# Fitting a minibinder to the surface of MacB

A helical tyrosine stands out at this site on MacB, the bacterial macrolide export ATP-binding/permease protein, amid leucines, phenylalanines and a scattering of arginines. A 67-residue minibinder meets this surface mainly through its second and third helices.

Target sequence: MADDAVIELRAVSRVYRAGDTEVRALDAVDLSIARGEFVAVMGSSGSGKSTLMHVCGCLDRPSGGQFRLEGVDVGSLDEPELARIRGGRIGFVFQSFNLLARTSALDNVALPLLYAATGPAKRAERQARARDALRLLGLGGREANTPAQLSGGQQQRVAIARALINRPALLLADEPTGNLDATTGHAIIELLFALQREQGSTLVLVTHDTELAARCDAVLELHAGRVRAFHKTENAPWR

Starting binder: MSEDDLYRLLYNALQELAENADDPEDRRLFEDMKEQAEEFDEDFLFFFIDLLYQLLGSDEDDDEDDE

A model of the two together, with the target as the first chain:
């Protein structure tokens, strides 16, 4: 049933100009990811993982092929329409946290509500939603802290809260534990998976960690811009 | 567009957003973002581009605000 797919790529290519040459970072990628599905994306450096994430996140346009997000042909949208999708339908979690360094955890988490078309007009309402998100991420009482006053794990929890504040249909996580020690990273992944399962949201996780990938519902292996393999794991929750 | 042009556009857009903000705390947030703009890595700059398009609409020519 394709009407449950969040991401559909049909022969999607992405070609960049590098001086006088063209780099085909994605080469006719076919992919379908269902609503609520957790998919790990694996591959070596240069395999196209980051490019795939950027295309699926509407941060970059395909050079060819068709991309549908929640049934909407992304290629037919202009930049303001894409921005509304990014702000309202897609969340991002990065390895480097990317928090505003001199801004409180609360205001960092509330930031997407300022640019989402459906975000609350009143600051008090935005702050209330951000406070709830911080509490869910285990940071109740840390609302006024800046990133410098938070551990790396706490900073990533703030970044996750920010990514989830608009209740996105799709969460894109790029090596979300890459800057964390193993114990802290494990705790972050447990929390992220629990929150996404509870919301029924779709997760695309770029990782080199095979144990983490095995916990997803499916694993996508990329090589030289092409899908090498895409297979379900034992953790696939549907039957 | 050069990297300097991109940062100049981002800075000018954030200043306009700060000047037009109804809530003083939103104005402070935009000012904080403006002060930190050059510290952002490439991946995070996508969020600022997103912010610019959503808050300023589809208008592409902001040169009328230049003196």
């Amino acid at each position: 049933m394709a009407d449950d797919a969040v991401i559909e790529l049909r022969a999607v290519s992405r070609v960049y100009r590098a001086g006088d040459t063209e780099v085909r970072a994605l080469d006719a990628v076919d992919l379908s990811i269902a609503r609520g599905e957790f998919v790990a994306v694996m591959g070596s450096s240069g395999s196209g993982k980051s490019t795939l994430m950027h295309v699926c996140g509407c941060l970059d346009r395909p050079s060819g092929g068709q991309f549908r997000l929640e049934g909407v042909d992304v290629g037919s949208l202009d930049e303001p329409e894409l921005a509304r999708i990014r702000g309202g339908r897609i969340g991002f979690v990065f390895q480097s946290f990317n928090l505003l360094a001199r801004t409180s955890a609360l205001d960092n988490v509330a930031l997407p509500l300022l640019y989402a078309a459906t975000g609350p007009a009143k600051r008090a309402e935005r702050q209330a939603r951000a406070r709830d998100a911080l509490r869910l991420l285990g940071l109740g009482g840390r609302e006024a802290n800046t990133p410098a006053q938070l551990s790396g794990g706490q900073q990533q929890r703030v970044a996750i809260a920010r990514a989830l504040i608009n209740r996105p249909a799709l969460l894109l996580a790029d090596e979300p534990t890459g800057n964390l020690d193993a114990t802290t990273g494990h705790a972050i992944i447990e929390l992220l998976f629990a929150l996404q399962r509870e919301q029924g949201s779709t997760l695309v996780l770029v990782t080199h960690d095979t144990e983490l990938a095995a916990r997803c519902d499916a694993v996508l292996e990329l090589h030289a811009g092409r899908v090498r393999a895409f297979h379900k794991t034992e953790n696939a929750p549907w039957r | 567009m050069s990297e300097d042009d991109l940062y100049r556009l981002l800075y000018n857009a954030l200043q306009e957003l700060a000047e037009n903000a109804d809530d003083p705390e939103d104005r402070r947030l935009f000012e904080d973002m403006k002060e930190q703009a050059e510290e952002f890595d490439e991946d995070f700059l996508f969020f600022f581009i997103d912010l610019l398009y959503q808050l300023l609409g589809s208008d592409e020519d902001d040169d009328e605000d230049d003196e």

All structures and mutation effects here come from computational prediction, not measurement. Every mutation is in the binder, and each variant is built on and compared with the best design so far.

## The target loop around Arg102

What does p.Gln36Met + p.Asp43Leu + p.Tyr53Asn do?

Computed binding goes down. Binder Gln36 starts out hydrogen-bonded to the backbone of target Ala101 and Arg102, a role that methionine fills poorly. The variant cannot be placed reliably, so the other mutations, facing target Phe94 and Glu79, may share the blame.

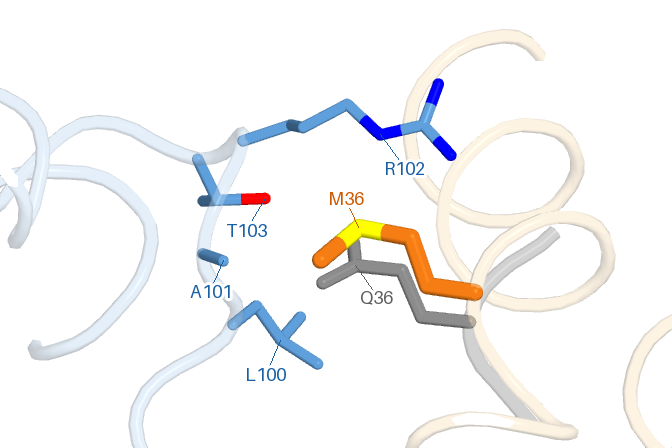
p.Gln36Met beside target Leu100, Ala101 and Arg102, with the old side chain gray, the new one orange and the target blue. Only one of the repeated predictions is pictured each time, with dashes for its possible hydrogen bonds; the discussion ignores those that don't recur across predictions.

How does p.Gln36Arg + p.Leu51Lys fare?

It is less likely to bind, by the model, which finds no convincing placement. Arginine may repel target Arg102, while lysine puts a charge where leucine lay against target Tyr115.

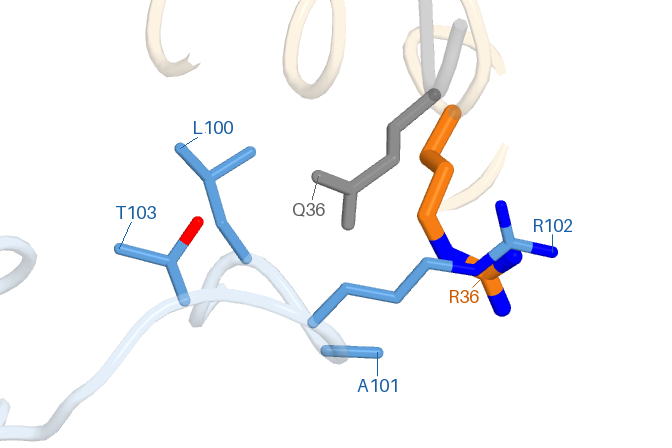
p.Gln36Arg with target Leu100 through Thr103.

And p.Gln36Leu + p.Phe47Gln?

This is a predicted loss, again with uncertain geometry. Leucine cannot reproduce glutamine's side-chain hydrogen bonds, and binder position 47 gives up the ring that rested on target Phe92. Either could matter.

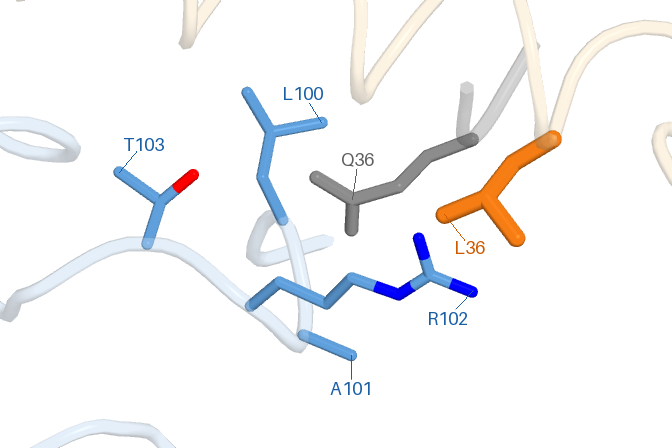
p.Gln36Leu near target Ala101 and Arg102.

## The target helices around Leu114 and Ala83

What follows from p.Leu29Met + p.Phe40Tyr + p.Asp41Tyr?

The set is predicted to be deleterious. It may disturb the fit of binder Leu29 against target Leu114, or binder Phe40 against target Leu100, but no dependable structure shows how.

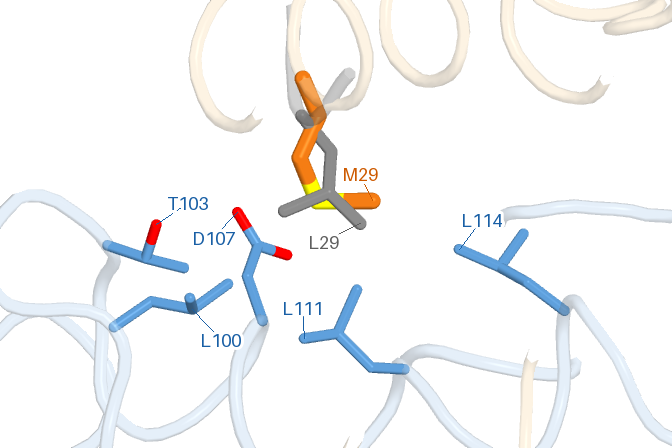
p.Leu29Met among target Asp107, Leu111 and Leu114.

What about p.Glu25Pro + p.Leu29Val + p.Phe47Leu?

It is predicted to weaken binding, so the starting design stays. The model leaves its placement unresolved. Smaller side chains may reach target Leu114 and Phe92 less well, and proline may alter the binder helix beside target Arg123.

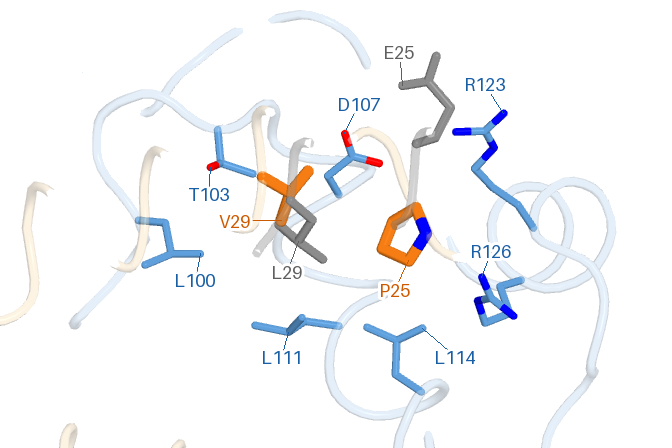
p.Leu29Val and p.Glu25Pro with target Leu114, Arg123 and Arg126.

Where does p.Leu29Ile + p.Gln54Asp + p.Ser58Gln lead?

To a predicted gain, and all three mutations carry forward. Binder Ile29 keeps leucine's contacts with target Asp107 and Leu114. Binder Asp54 loses a hydrogen bond to the target Ala83 backbone, and binder Gln58 has no lasting partner. These contacts hardly explain the gain, though the binder shifts and its Asp32 now hydrogen-bonds to target Thr103.

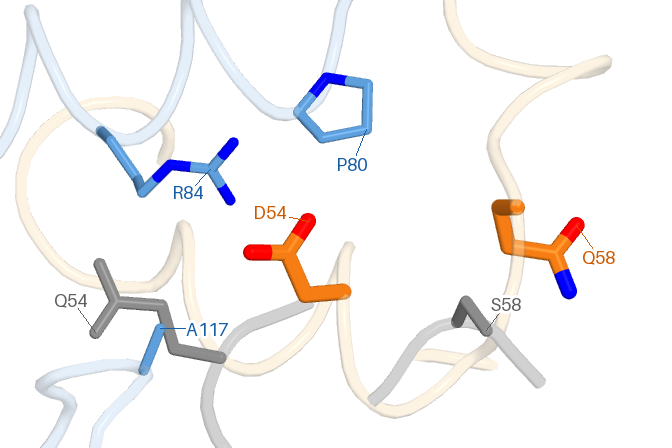
p.Gln54Asp and p.Ser58Gln with target Pro80, Arg84 and Ala117, the old binder overlaid on the new pose.

## The surfaces around target Arg86 and Arg126

What is the effect of p.Met33Arg + p.Asp50Met + p.Asp59Lys?

Computed binding falls sharply, and no trustworthy arrangement emerges. Plausible causes are the new charge where binder Met33 touched target Leu100 and Tyr115, and the removal of binder Asp50's salt bridge to target Arg86.

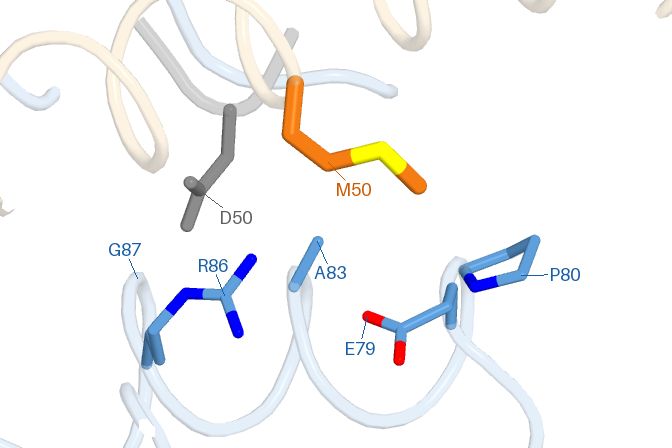
p.Asp50Met near target Ala83 and Arg86, the variant overlaid on the earlier pose.

How does p.Asp26Leu + p.Phe44Ala + p.Asp63Leu compare?

By the model, it is less likely to bind. Binder Leu26 still touches target Leu114 but cannot form aspartate's salt bridges to target Arg123 and Arg126. Binder Ala44 no longer reaches target Phe94 or Arg162. These losses seem likelier causes than position 63, which stays off the interface.

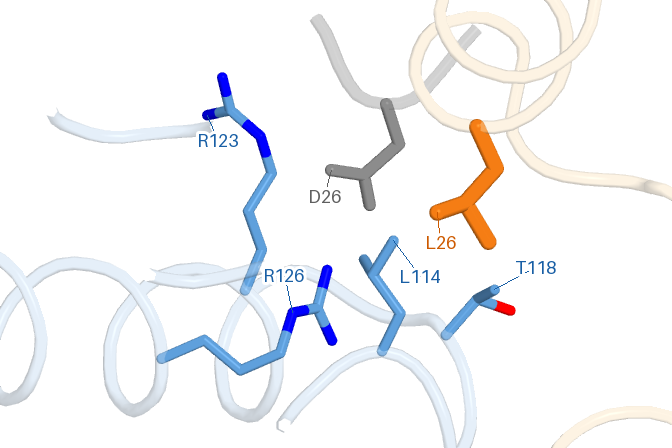
p.Asp26Leu with target Leu114, Arg123 and Arg126.

What happens with p.Phe46Leu + p.Phe48Asn + p.Asp50Asn?

The trio is predicted to strengthen binding and is kept. Binder Asn48 remains against target Tyr115 and adds a hydrogen bond, suiting a partner with both a ring and a hydroxyl. Binder Leu46 touches target His54 as well as Leu59. Binder Asn50 lies against target Leu59 and Arg86 without the old salt bridge, which therefore seems dispensable.

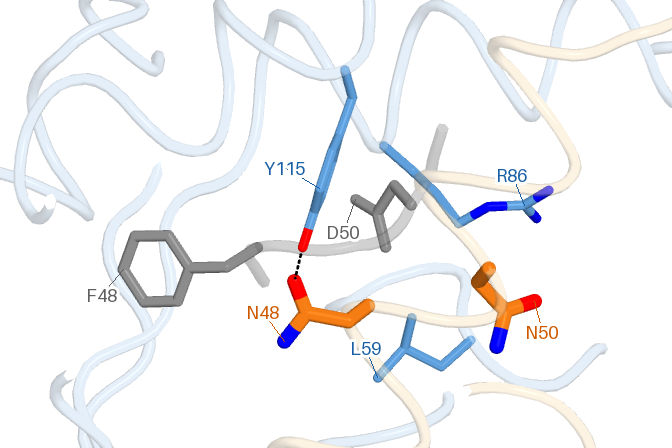
p.Asp50Asn and p.Phe48Asn with target Leu59, Arg86 and Tyr115, the old binder overlaid on the new pose.

What comes of p.Glu25Gly + p.Asp26Glu + p.Asn50Tyr?

A predicted loss. Binder Gly25 scarcely reaches target Arg123. The longer binder Glu26 keeps the salt bridge to target Arg126 but loses the hydrogen bond to the target Gly119 backbone, suggesting that length matters alongside charge. Binder Tyr50 also parts from target Leu59.

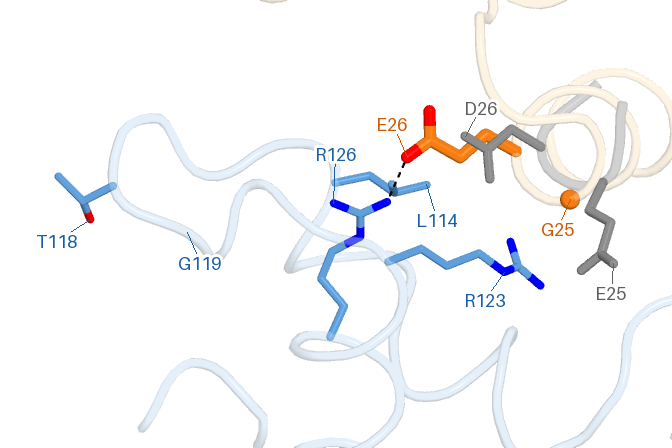
p.Asp26Glu and p.Glu25Gly near target Gly119, Arg123 and Arg126.

## Target Phe94 and the adjoining loop

How does the model judge p.Asp41Tyr + p.Asp43Glu + p.Asn50His?

It predicts a large loss. Binder position 41 gives up its hydrogen bond to target Asn98, and position 43 its bond to target His54, while His50 trades target Leu59 for Ala83. The larger replacements may simply misfit sites that suit short polar groups.

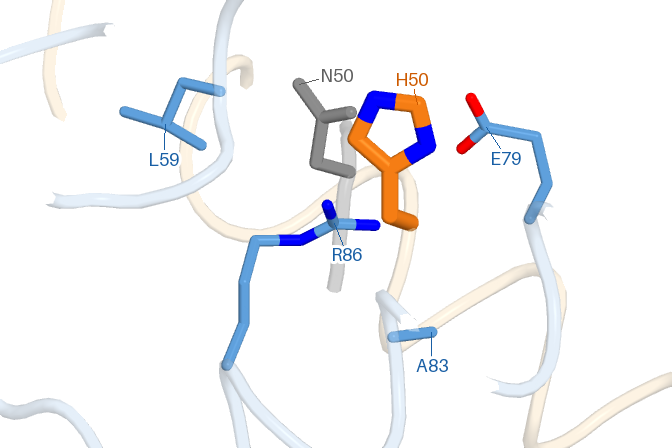
p.Asn50His among target Leu59, Ala83 and Arg86.

Does p.Met33Ile + p.Asp41Gln + p.Leu52Arg make a difference?

It is predicted to be strongly deleterious. With the placement uncertain, only the old contacts offer clues: binder Met33 and Leu52 both leaned on target Tyr115, where branching or charge may fit badly, and binder Asp41 bonded to target Asn98.

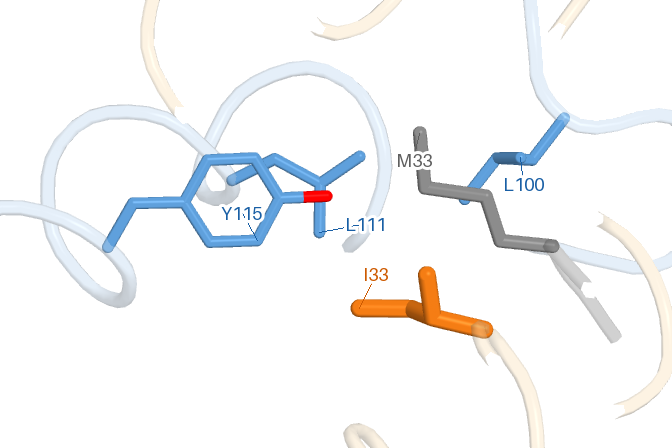
p.Met33Ile with target Leu100, Leu111 and Tyr115.

What does p.Glu25His + p.Asp43Thr bring?

The pair is predicted to be beneficial and joins the best design so far. Binder His25 adds a hydrogen bond to target Asp107. Binder Thr43 preserves the bond to target His54, extends its packing to target His54 and Phe92, and removes a negative charge near target Asp174. Both mutations replace an acid near a target acid, so reduced repulsion is plausible, but neither is tested alone.

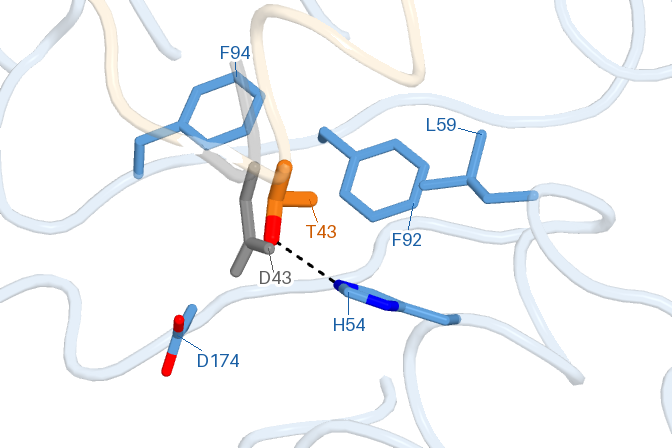
p.Asp43Thr among target His54, Phe92, Phe94 and Asp174.

## The binder's second helix opposite target Arg102

What results from p.Glu35Arg + p.Gln36Val + p.Phe44Ala?

Computed binding drops steeply. Binder Arg35 puts a like charge beside target Arg102 in place of a salt bridge. Binder Val36 loses the hydrogen bonds to the backbone of target Leu99 and Ala101, and binder Ala44 leaves target Phe94. All may contribute.

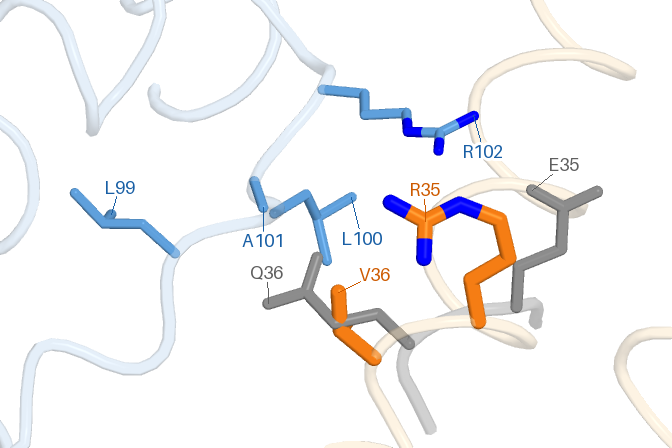
p.Gln36Val and p.Glu35Arg beside target Leu99 through Arg102.

And p.Met33Leu + p.Glu35Arg + p.Asp61Lys?

This variant is predicted to weaken binding. Binder Leu33 gains contact with target Leu111 and Tyr115, while binder Lys61 finds no steady partner. Repulsion between binder Arg35 and target Arg102 may outweigh the added packing, and binder Asp41 also loses its bonds to target Asn98.

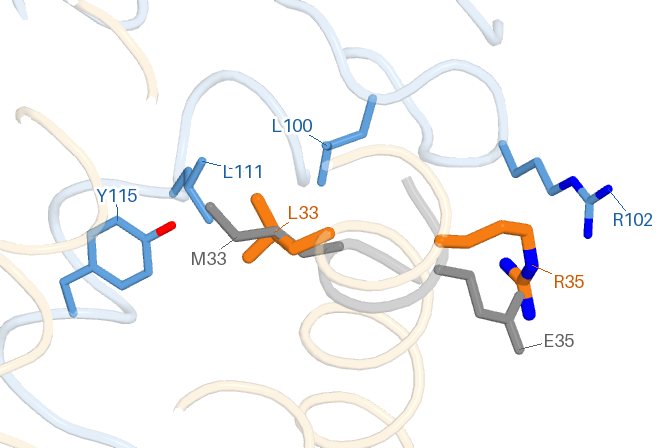
p.Met33Leu and p.Glu35Arg with target Leu100, Arg102, Leu111 and Tyr115.

How does p.Asp32Glu + p.Glu35Tyr + p.Leu55Asn turn out?

Computed binding goes down. Binder Glu32 forms hydrogen bonds along target Ala101 to Thr103, and binder Asn55 bonds to the target Tyr115 backbone. These apparently fail to offset the lost salt bridge to target Arg102 and the lost bonds between binder Asp41 and target Asn98.

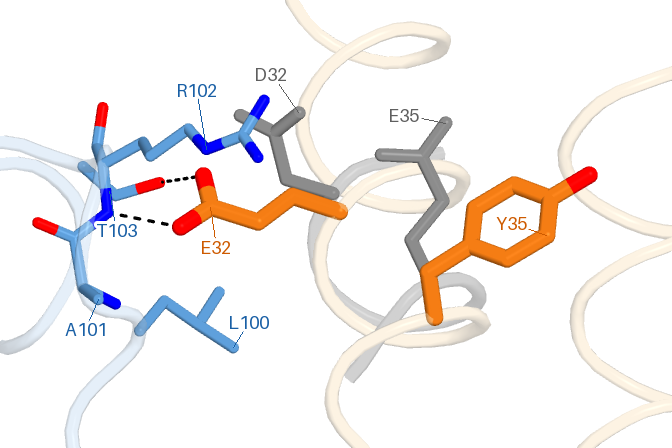
p.Asp32Glu and p.Glu35Tyr near target Ala101, Arg102 and Thr103.

## The whole interface

The best design overall carries p.Glu25His + p.Leu29Ile + p.Asp43Thr + p.Phe46Leu + p.Phe48Asn + p.Asp50Asn + p.Gln54Asp + p.Ser58Gln. It shows a large predicted gain over the start, with a confidently modelled interface.

Final binder: MSEDDLYRLLYNALQELAENADDPHDRRIFEDMKEQAEEFDETFLLFNINLLYDLLGQDEDDDEDDE

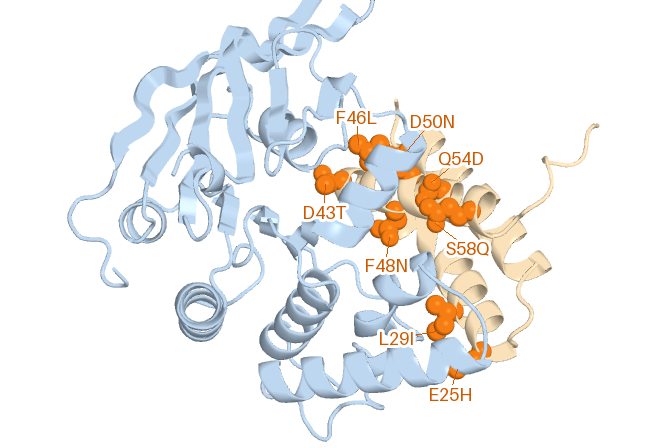
The final complex, with MacB pale blue, the binder pale orange and its mutated side chains as orange spheres.

What does MacB want from a binder?

Because mutations come in groups, each preference is an inference. The predictions favor hydrophobic binder residues across the middle: Ile29 and Phe30 on target Leu114, Met33 and Phe40 on target Leu100, Phe44 and Phe47 on target Phe94 and Phe92, and Leu51, Leu52 and Leu55 around target Tyr115.

Around these, they favor acids at binder positions 23, 26 and 35, facing target arginines, and well-placed hydrogen bonds from binder His25, Gln36, Asp41 and Asn48. Small, neutral polar side chains suit binder positions 43 and 50.

They disfavor positive charge beside target Arg102 or in the hydrophobic middle, trimming the rings at binder positions 44 and 47, enlarging position 50, and sacrificing the hydrogen bonds that binder Gln36 and Asp41 make to the target loop.